# Designing a minibinder for a bacterial nucleotidyltransferase domain

A tyrosine stands on one helix of our target, with an isoleucine and two leucines close by and acidic side chains all around. The protein is a nucleotidyltransferase domain-containing protein from Bacillota, and our sequence may be just one domain of it.

The target: MKLTRLEQEVLNQFVSHLGQVCPKQIRSVILYGSKARGDSTPDSDLDILLLVKDRRQIDRDKIYDFILDAELEHSIDISLSIYDAKEFDRMTRWQIPFAANVARDGEVLWRV

The starting binder, 85 residues long: MSRLEEIEERFRSFFRRQSARDKAALRRLLGQQLSVNKAALLNERALRRIYRDFKAFRKMILDNGENADDYEYDPEAEQFVRKRR

Co-folded model of the target and the binder:
Amino acid sequence: MKLTRLEQEVLNQFVSHLGQVCPKQIRSVILYGSKARGDSTPDSDLDILLLVKDRRQIDRDKIYDFILDAELEHSIDISLSIYDAKEFDRMTRWQIPFAANVARDGEVLWRV
Amino acid sequence: MSRLEEIEERFRSFFRRQSARDKAALRRLLGQQLSVNKAALLNERALRRIYRDFKAFRKMILDNGENADDYEYDPEAEQFVRKRR
Repeated sequence: MKLTRLEQEVLNQFVSHLGQVCPKQIRSVILYGSKARGDSTPDSDLDILLLVKDRRQIDRDKIYDFILDAELEHSIDISLSIYDAKEFDRMTRWQIPFAANVARDGEVLWRV
Repeated sequence: MSRLEEIEERFRSFFRRQSARDKAALRRLLGQQLSVNKAALLNERALRRIYRDFKAFRKMILDNGENADDYEYDPEAEQFVRKRR
């Protein structure tokens, strides 16, 4: 995993923000993709997987407002995927390619 | 620059990063989404939601190895859905 100091700071702020706006909903926050593998380019997105208890109760406006504001302020690209943790567990057991890639390369930024 | 113009620039940057093959399909899909949500052209909250949903869609199709050409925008569901064929 190779992140700039700015990227680390933005992700730390994002995790804190999630705790404030989605209390008791967040199960884990995972960095995946080229930034997690260490083969990224300067134009690579921060690929974030958010595993939650019930994604229907997530305030997507508040989460994505943080993301877009960070992108505008820092000229970084953040891509977010949100899954129910139970659904993602099933995808992992079934070896769905996306879940297998996250299991292989993902870096846990925060977990309950 | 207004916040609307800043968000529009994020869209232009997004499209510059796409392959030539993906650009046309993604532009069609964004156009379909905007055609039913024209308030987004003058409304920051609406444009933020368009940007959010469009980026989330693009990420989903890439993560799953899918093709944007197989999708269309369903205005009643407010979602990108696979074409029925």

Every structure here is computed, and every outcome is a model's prediction of binding, with nothing measured.

At the outset, the binder's first and third helices face the target's Tyr64, Leu68 and Leu72, while its arginines and lysines pair with the surrounding acids. Each step mutates the binder and compares it with the baseline, the best design so far. Whenever we follow a mutated residue, the partners we name belong to the target.

## Step 1: arginine 10 to tyrosine, arginine 49 to glutamate, lysine 55 to glycine, asparagine 64 to leucine

Arg10, Arg49 and Lys55 form salt bridges with Asp77, Asp61 and Glu71 respectively, while Asn64 grazes Tyr83 and Phe98. Predicted affinity falls sharply, and the model cannot place the binder reliably. Removing three positive charges and adding an acid probably suits this acidic surface poorly.

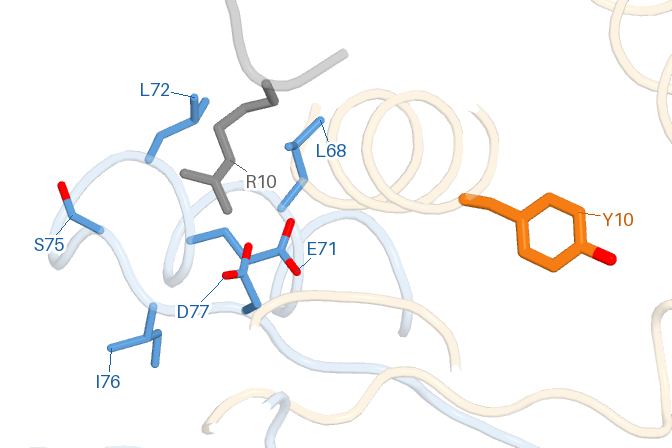
Arginine 10 to tyrosine, overlaid on the earlier pose near Leu72 and Asp77, with the old side chain gray, the new one orange and target residues blue. These views use one predicted model apiece and draw its polar contacts as dashes; the text counts only contacts that most of the models share.

## Step 2: glutamine 79 to methionine

Gln79, on the binder's second strand, has no lasting partner. The mutation is predicted to strengthen binding, and it becomes the baseline. Methionine only brushes Arg60, but elsewhere the binder's Met60 gains contact with the target's Ser81 and Tyr83, while a few other contacts disappear. The benefit may be indirect.

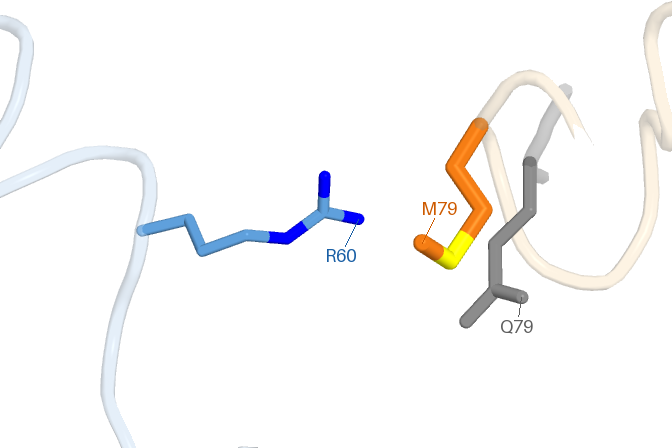
Glutamine 79 to methionine beside the target's Arg60, with the old binder laid onto the new pose.

## Step 3: arginine 3 to methionine, arginine 52 to lysine, lysine 55 to serine, alanine 77 to glutamine

Arg3 pairs with Asp69, and Arg52 with Asp61. Lys55 holds Glu71 and the backbone of Ile78, while Ala77's backbone bonds to Arg60. This variant is predicted to bind worse. In a different pose, Lys52 reaches Glu71 and Asp77, but Met3 and Ser55 find no steady partners and Gln77 hardly engages. The lost charge pairs may outweigh the new ones.

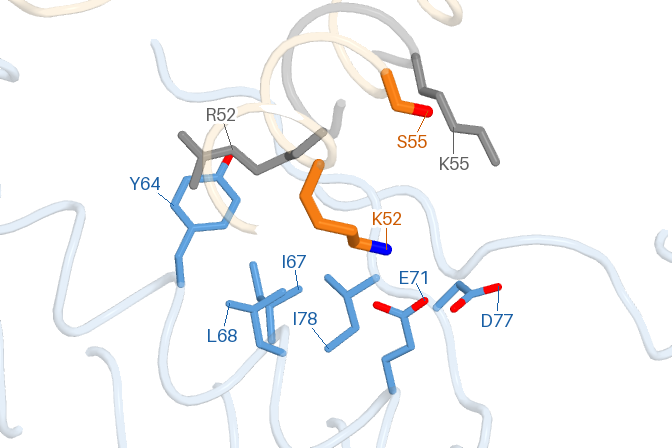
Arginine 52 to lysine and lysine 55 to serine near Tyr64, Glu71 and Ile78, with the old binder laid onto the new pose.

## Step 4: arginine 10 to methionine, arginine 17 to serine, arginine 52 to lysine, lysine 59 to glutamine

Arg10 bridges Glu71 and Asp77, Arg17 is now unengaged, Arg52 rests on Tyr64, and Lys59 pairs with Asp47. The set is predicted to weaken binding greatly, leaving no trustworthy pose. Again three positive charges go at once, a plausible cause.

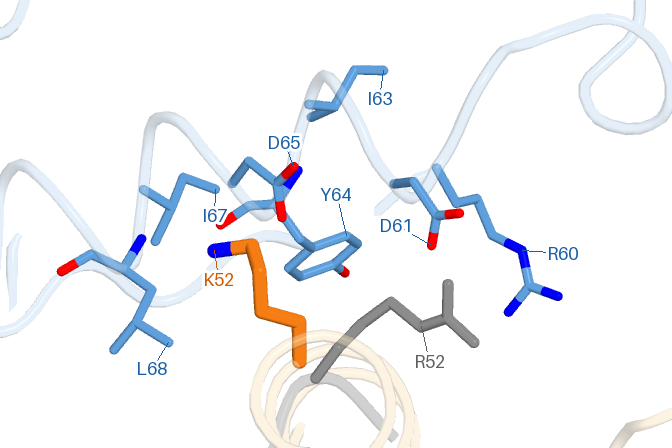
Arginine 52 to lysine, overlaid on the earlier pose near Arg60, Asp61 and Tyr64.

## Step 5: glutamate 6 to arginine, arginine 45 to methionine, tyrosine 51 to alanine, lysine 59 to arginine

Glu6 touches Leu72, and Arg45 pairs with Asp61 and Asp65. Tyr51 lies on Leu68 and hydrogen-bonds to Glu71, and Lys59 holds Asp47. The result is far inferior by the score, with no dependable pose. Net charge is slightly more positive, so charge alone seems insufficient. Losing the tyrosine is one suspect among four.

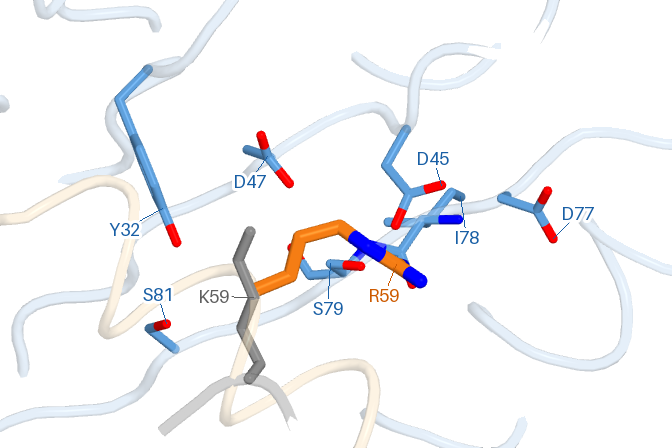
Lysine 59 to arginine, overlaid on the earlier pose near Tyr32, Asp47 and Ser79.

## Step 6: glutamate 6 to glutamine, arginine 16 to aspartate, arginine 52 to phenylalanine, methionine 60 to glutamine

Glu6 touches Leu72, Arg16 has no partner, and Met60 lies against Ser81 and Tyr83. Arg52 contacts Asp61 and Tyr64, but also sits near Arg60, a like charge. Predicted affinity rises, and all four mutations enter the baseline.

The pose shifts, and Phe52 settles onto Tyr64, Ile67 and Leu68. Gln60 hydrogen-bonds to Ser81 and Tyr83 and reaches Phe98, Gln6 keeps Leu72, and Asp16 stays unengaged. An aromatic ring suits a hydrophobic patch, which is an attractive explanation, though we cannot divide the credit.

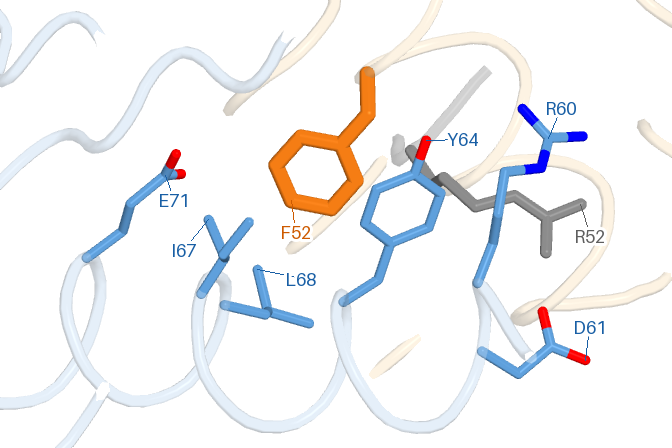
Arginine 52 to phenylalanine among Arg60, Tyr64, Ile67 and Leu68.

## Step 7: glutamate 78 to serine

Glu78, on the second strand, forms a salt bridge with Arg60. Predicted binding is essentially unchanged, so we keep the baseline. Serine only skims Arg55 and Arg60, while the binder's Lys55 gains the target's Asp45. The original bridge appears dispensable.

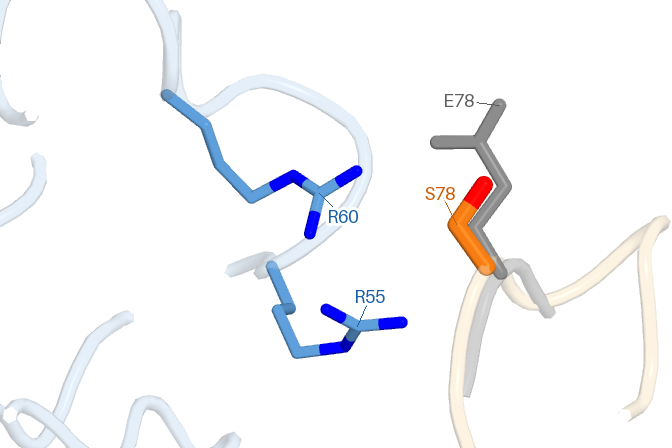
Glutamate 78 to serine beside the target's Arg55 and Arg60.

## Step 8: arginine 10 to tyrosine, phenylalanine 52 to leucine, glutamate 78 to aspartate

Arg10 bridges Glu71 and Asp77, Phe52 covers the hydrophobic patch, and Glu78 pairs with Arg60. The variant is predicted to bind more weakly. Asp78 keeps its bridge, but Tyr10 packs without pairing charges, and the smaller Leu52 no longer reaches Leu68. Either loss could contribute.

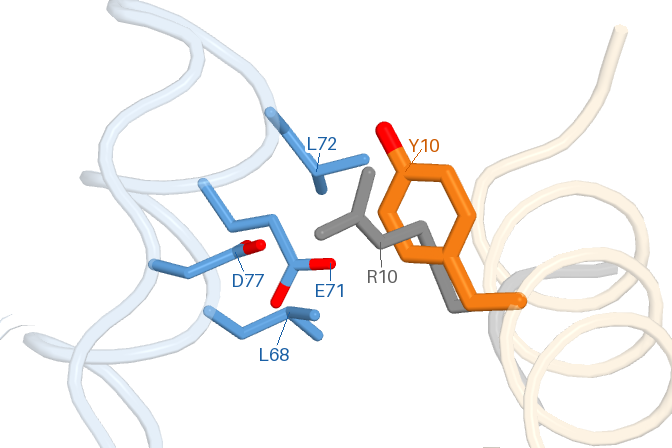
Arginine 10 to tyrosine near Glu71, Leu72 and Asp77.

## Step 9: isoleucine 7 to serine, arginine 48 to tryptophan, alanine 56 to glycine, glutamate 78 to aspartate

Ile7 rests on Leu68, and Arg48 contacts Asp61, Tyr64 and Asp65. Ala56 grazes Leu80 and Ser81, and Glu78 holds Arg60. Here predicted affinity falls steeply. Trp48 reaches Leu68, but Ser7 nearly lets go of it. Gly56 bonds to Ser81 through its backbone, and Asp78 keeps its partner. Thinner packing at position 7 and a helix loosened by glycine are both possible causes.

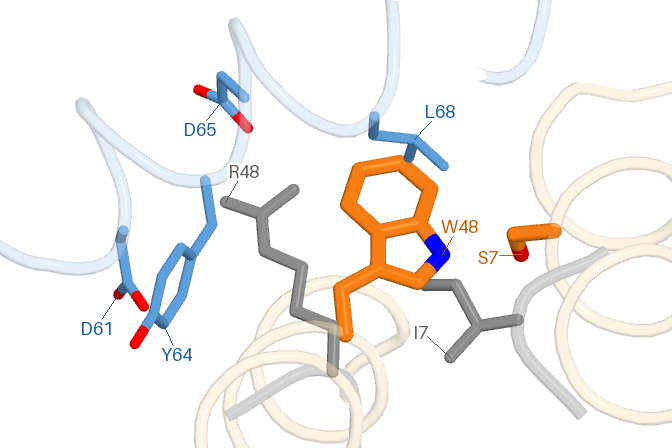
Arginine 48 to tryptophan and isoleucine 7 to serine near Tyr64, Asp65 and Leu68.

## Step 10: arginine 10 to alanine, arginine 45 to lysine, arginine 49 to asparagine, glutamine 60 to alanine

Arg10 pairs with Glu71 and Asp77, Arg45 and Arg49 share Asp61, and Gln60 bonds to Ser81 and Tyr83. By the score it is a draw, and the baseline stays. Ala10 and Lys45 disengage, Asn49 hydrogen-bonds to Asp61, and Ala60 retains only Phe98. The binder's Arg3 and Arg48 pick up new salt bridges, so neighbours may be compensating.

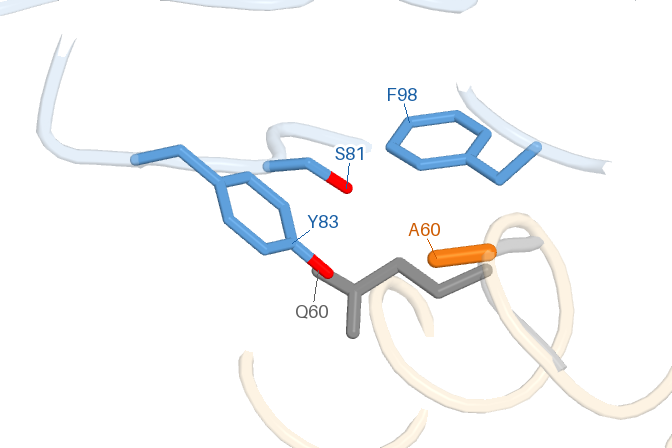
Glutamine 60 to alanine beside Ser81, Tyr83 and Phe98.

## Step 11: arginine 3 to aspartate, arginine 45 to histidine, alanine 56 to tryptophan

Arg3 holds Asp69 and Leu72, Arg45 pairs with Asp61, and Ala56 lightly meets Leu80 and Ser81. This design is predicted to bind much worse. Asp3 loses its partners and His45 scarcely reaches Asp61. Trp56 engages Ser81, but the binder's Ile7 comes off the target's Leu68. Charge reversal near an acid and added bulk may both hurt.

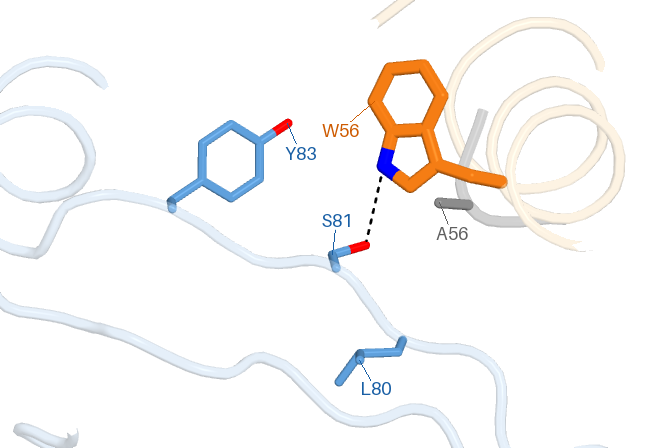
Alanine 56 to tryptophan beside Leu80, Ser81 and Tyr83.

## Step 12: arginine 10 to histidine, arginine 48 to tyrosine, lysine 59 to phenylalanine

All three form salt bridges: Arg10 with Glu71 and Asp77, Arg48 with Asp65, and Lys59 with Asp45 and Asp47. The mutations are predicted to weaken binding severely. Yet contacts are plentiful, with His10 bonding to Glu71, Tyr48 to Asp65, and Phe59 spreading across Tyr32, Asp47 and Phe98. A ring against an aspartate is probably a poor substitute for an opposite charge.

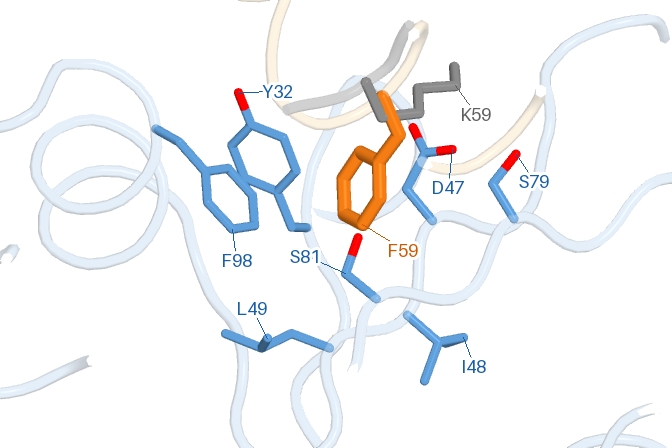
Lysine 59 to phenylalanine among Tyr32, Asp47, Ser79 and Phe98.

## Step 13: glutamate 78 to valine

We return to Glu78 and its bridge with Arg60. With valine, predicted affinity falls. The bridge goes, leaving a backbone hydrogen bond to Arg55. Serine gave up the same bridge without penalty, so that loss alone cannot explain it. Perhaps this spot prefers a polar side chain.

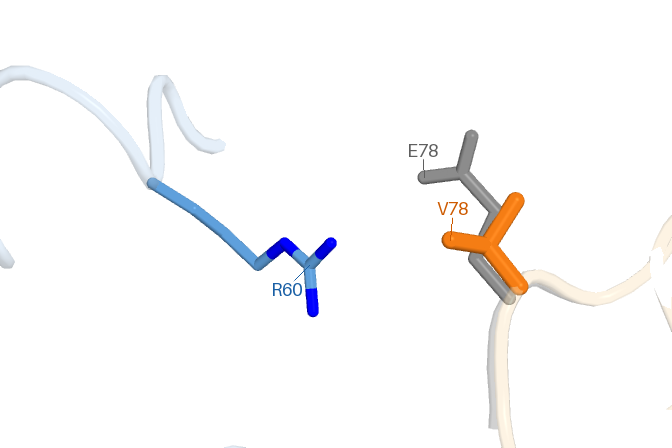
Glutamate 78 to valine beside the target's Arg60.

## Step 14: tyrosine 51 to tryptophan

Tyr51, on the third helix, lies against Glu71 and hydrogen-bonds to it. Tryptophan is inferior by the score. It makes no steady contact, suggesting that the tyrosine's shape and hydroxyl matter more than aromatic character alone.

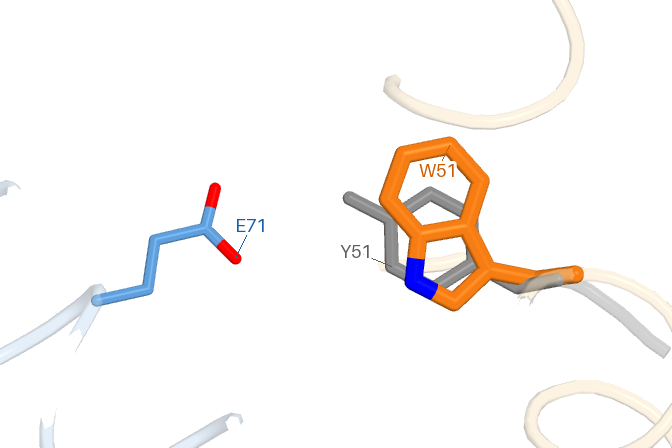
Tyrosine 51 to tryptophan beside the target's Glu71.

## Step 15: arginine 3 to phenylalanine

Arg3, early in the first helix, pairs with Asp69 and leans on Leu72. The mutant is predicted to bind more weakly. Phenylalanine keeps neither contact. Arginine probably fits because it offers a charged tip to the acid and a carbon chain to the leucine.

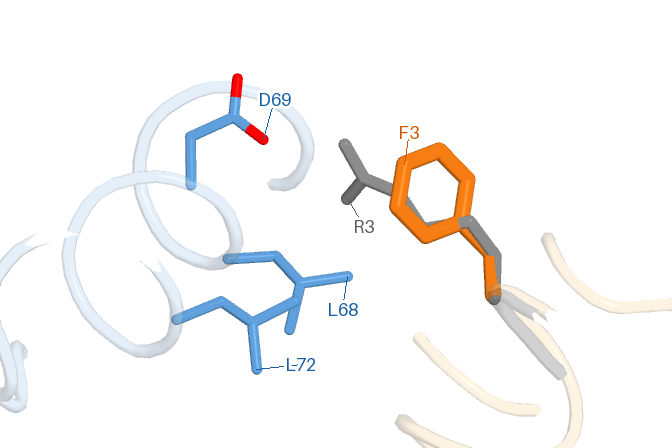
Arginine 3 to phenylalanine near Leu68, Asp69 and Leu72.

## Step 16: isoleucine 7 to aspartate, arginine 10 to lysine, arginine 48 to tyrosine, alanine 56 to isoleucine

Ile7 sits on Leu68, Arg10 bridges Glu71 and Asp77, Arg48 holds Asp65, and Ala56 grazes Leu80 and Ser81. Predicted affinity falls a long way, and no reliable pose emerges. An acid facing a leucine is a likely mismatch, though the other mutations may share the blame.

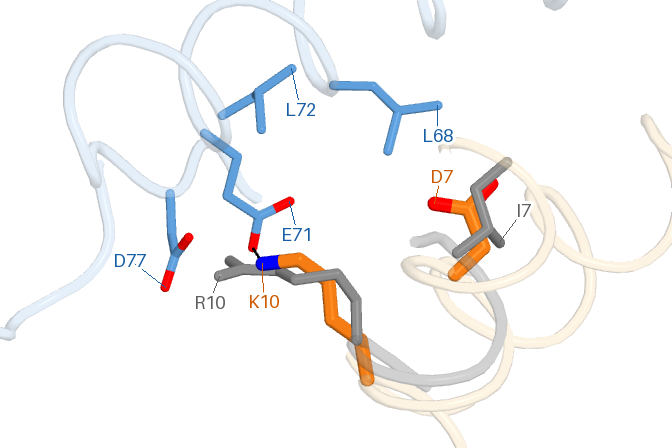
Arginine 10 to lysine and isoleucine 7 to aspartate near Leu68, Glu71 and Asp77.

## Step 17: glutamine 60 to leucine

Gln60 hydrogen-bonds to Ser81 and Tyr83 and touches Phe98. Leucine is predicted to bind about equally well, so glutamine stays. The hydrogen bonds vanish while packing against both rings remains, which suggests those bonds are optional.

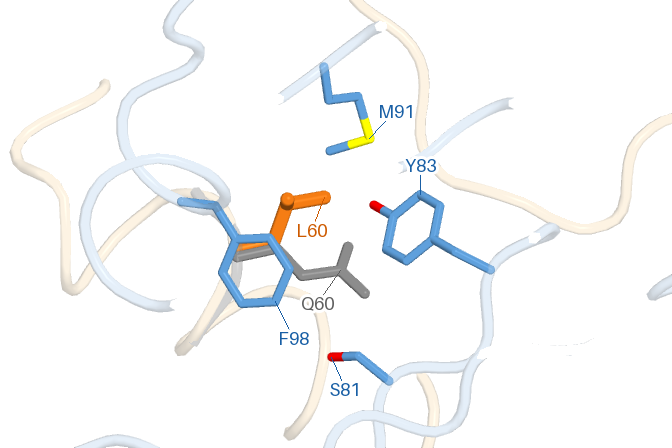
Glutamine 60 to leucine among Ser81, Tyr83 and Phe98.

## Step 18: glutamine 33 to methionine, arginine 45 to alanine, arginine 48 to valine

Gln33, on the second helix, has no partner. Arg45 pairs with Asp61, and Arg48 contacts Asp61, Tyr64 and Asp65. The variant is predicted to bind more tightly and becomes the baseline.

Met33 stays unengaged and Ala45 hardly touches Asp61, while Val48 lies on Tyr64 and Leu68. The binder's Arg3 takes over the target's Asp65, and Phe52 extends to Glu71. Compact hydrophobic packing may be worth more here than the surrendered salt bridges, though no mutation is tested alone.

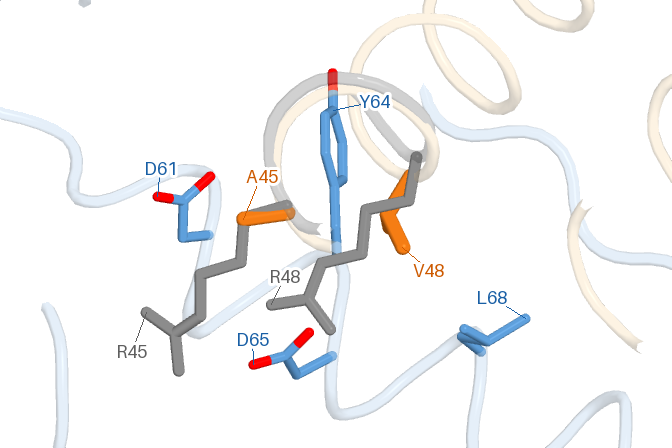
Arginine 48 to valine and arginine 45 to alanine near Asp61, Tyr64, Asp65 and Leu68.

## What this target wants from a binder

The best design carries the mutations from steps 2, 6 and 18. It has a confidently modelled interface and is predicted to bind far better than the start.

Its sequence: MSRLEQIEERFRSFFDRQSARDKAALRRLLGQMLSVNKAALLNEAALVRIYFDFKAFRKQILDNGENADDYEYDPEAEMFVRKRR

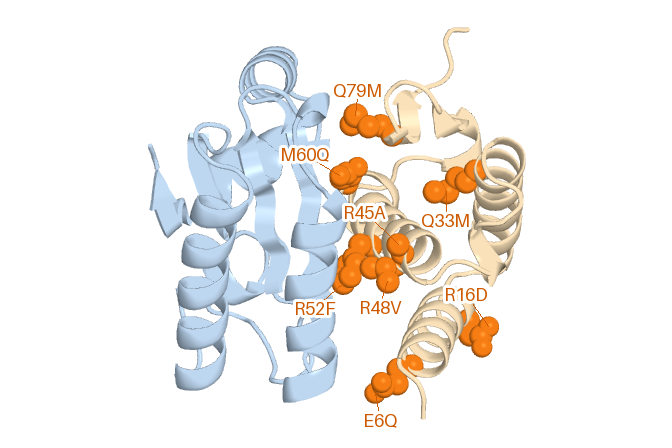
The final complex, with the target pale blue, the binder pale orange and side chains that differ from the start as orange spheres.

The predictions favor a hydrophobic centre, with the binder's Ile7, Val48 and Phe52 covering the target's Tyr64, Ile67 and Leu68. Around it they favor well-placed polar partners: Arg3 for the target's Asp65 and Asp69, Tyr51 and Lys55 for its Glu71, and Lys59 for its Asp45 and Asp47. Single mutations support Arg3, Tyr51 and Met79, which finally rests on the target's Arg55 and Tyr83. Evidence for the others comes from combinations.

There is apparently more freedom at binder positions 10, 45, 49 and 60, and position 78 accepts glutamate or serine but fares worse with valine. The predictions discourage polar residues at position 7, replacing the small Ala56, and swapping the charges at 3, 55 and 59 for neutral side chains. Bulky rings disappoint at 48, where compact valine belongs to the best design.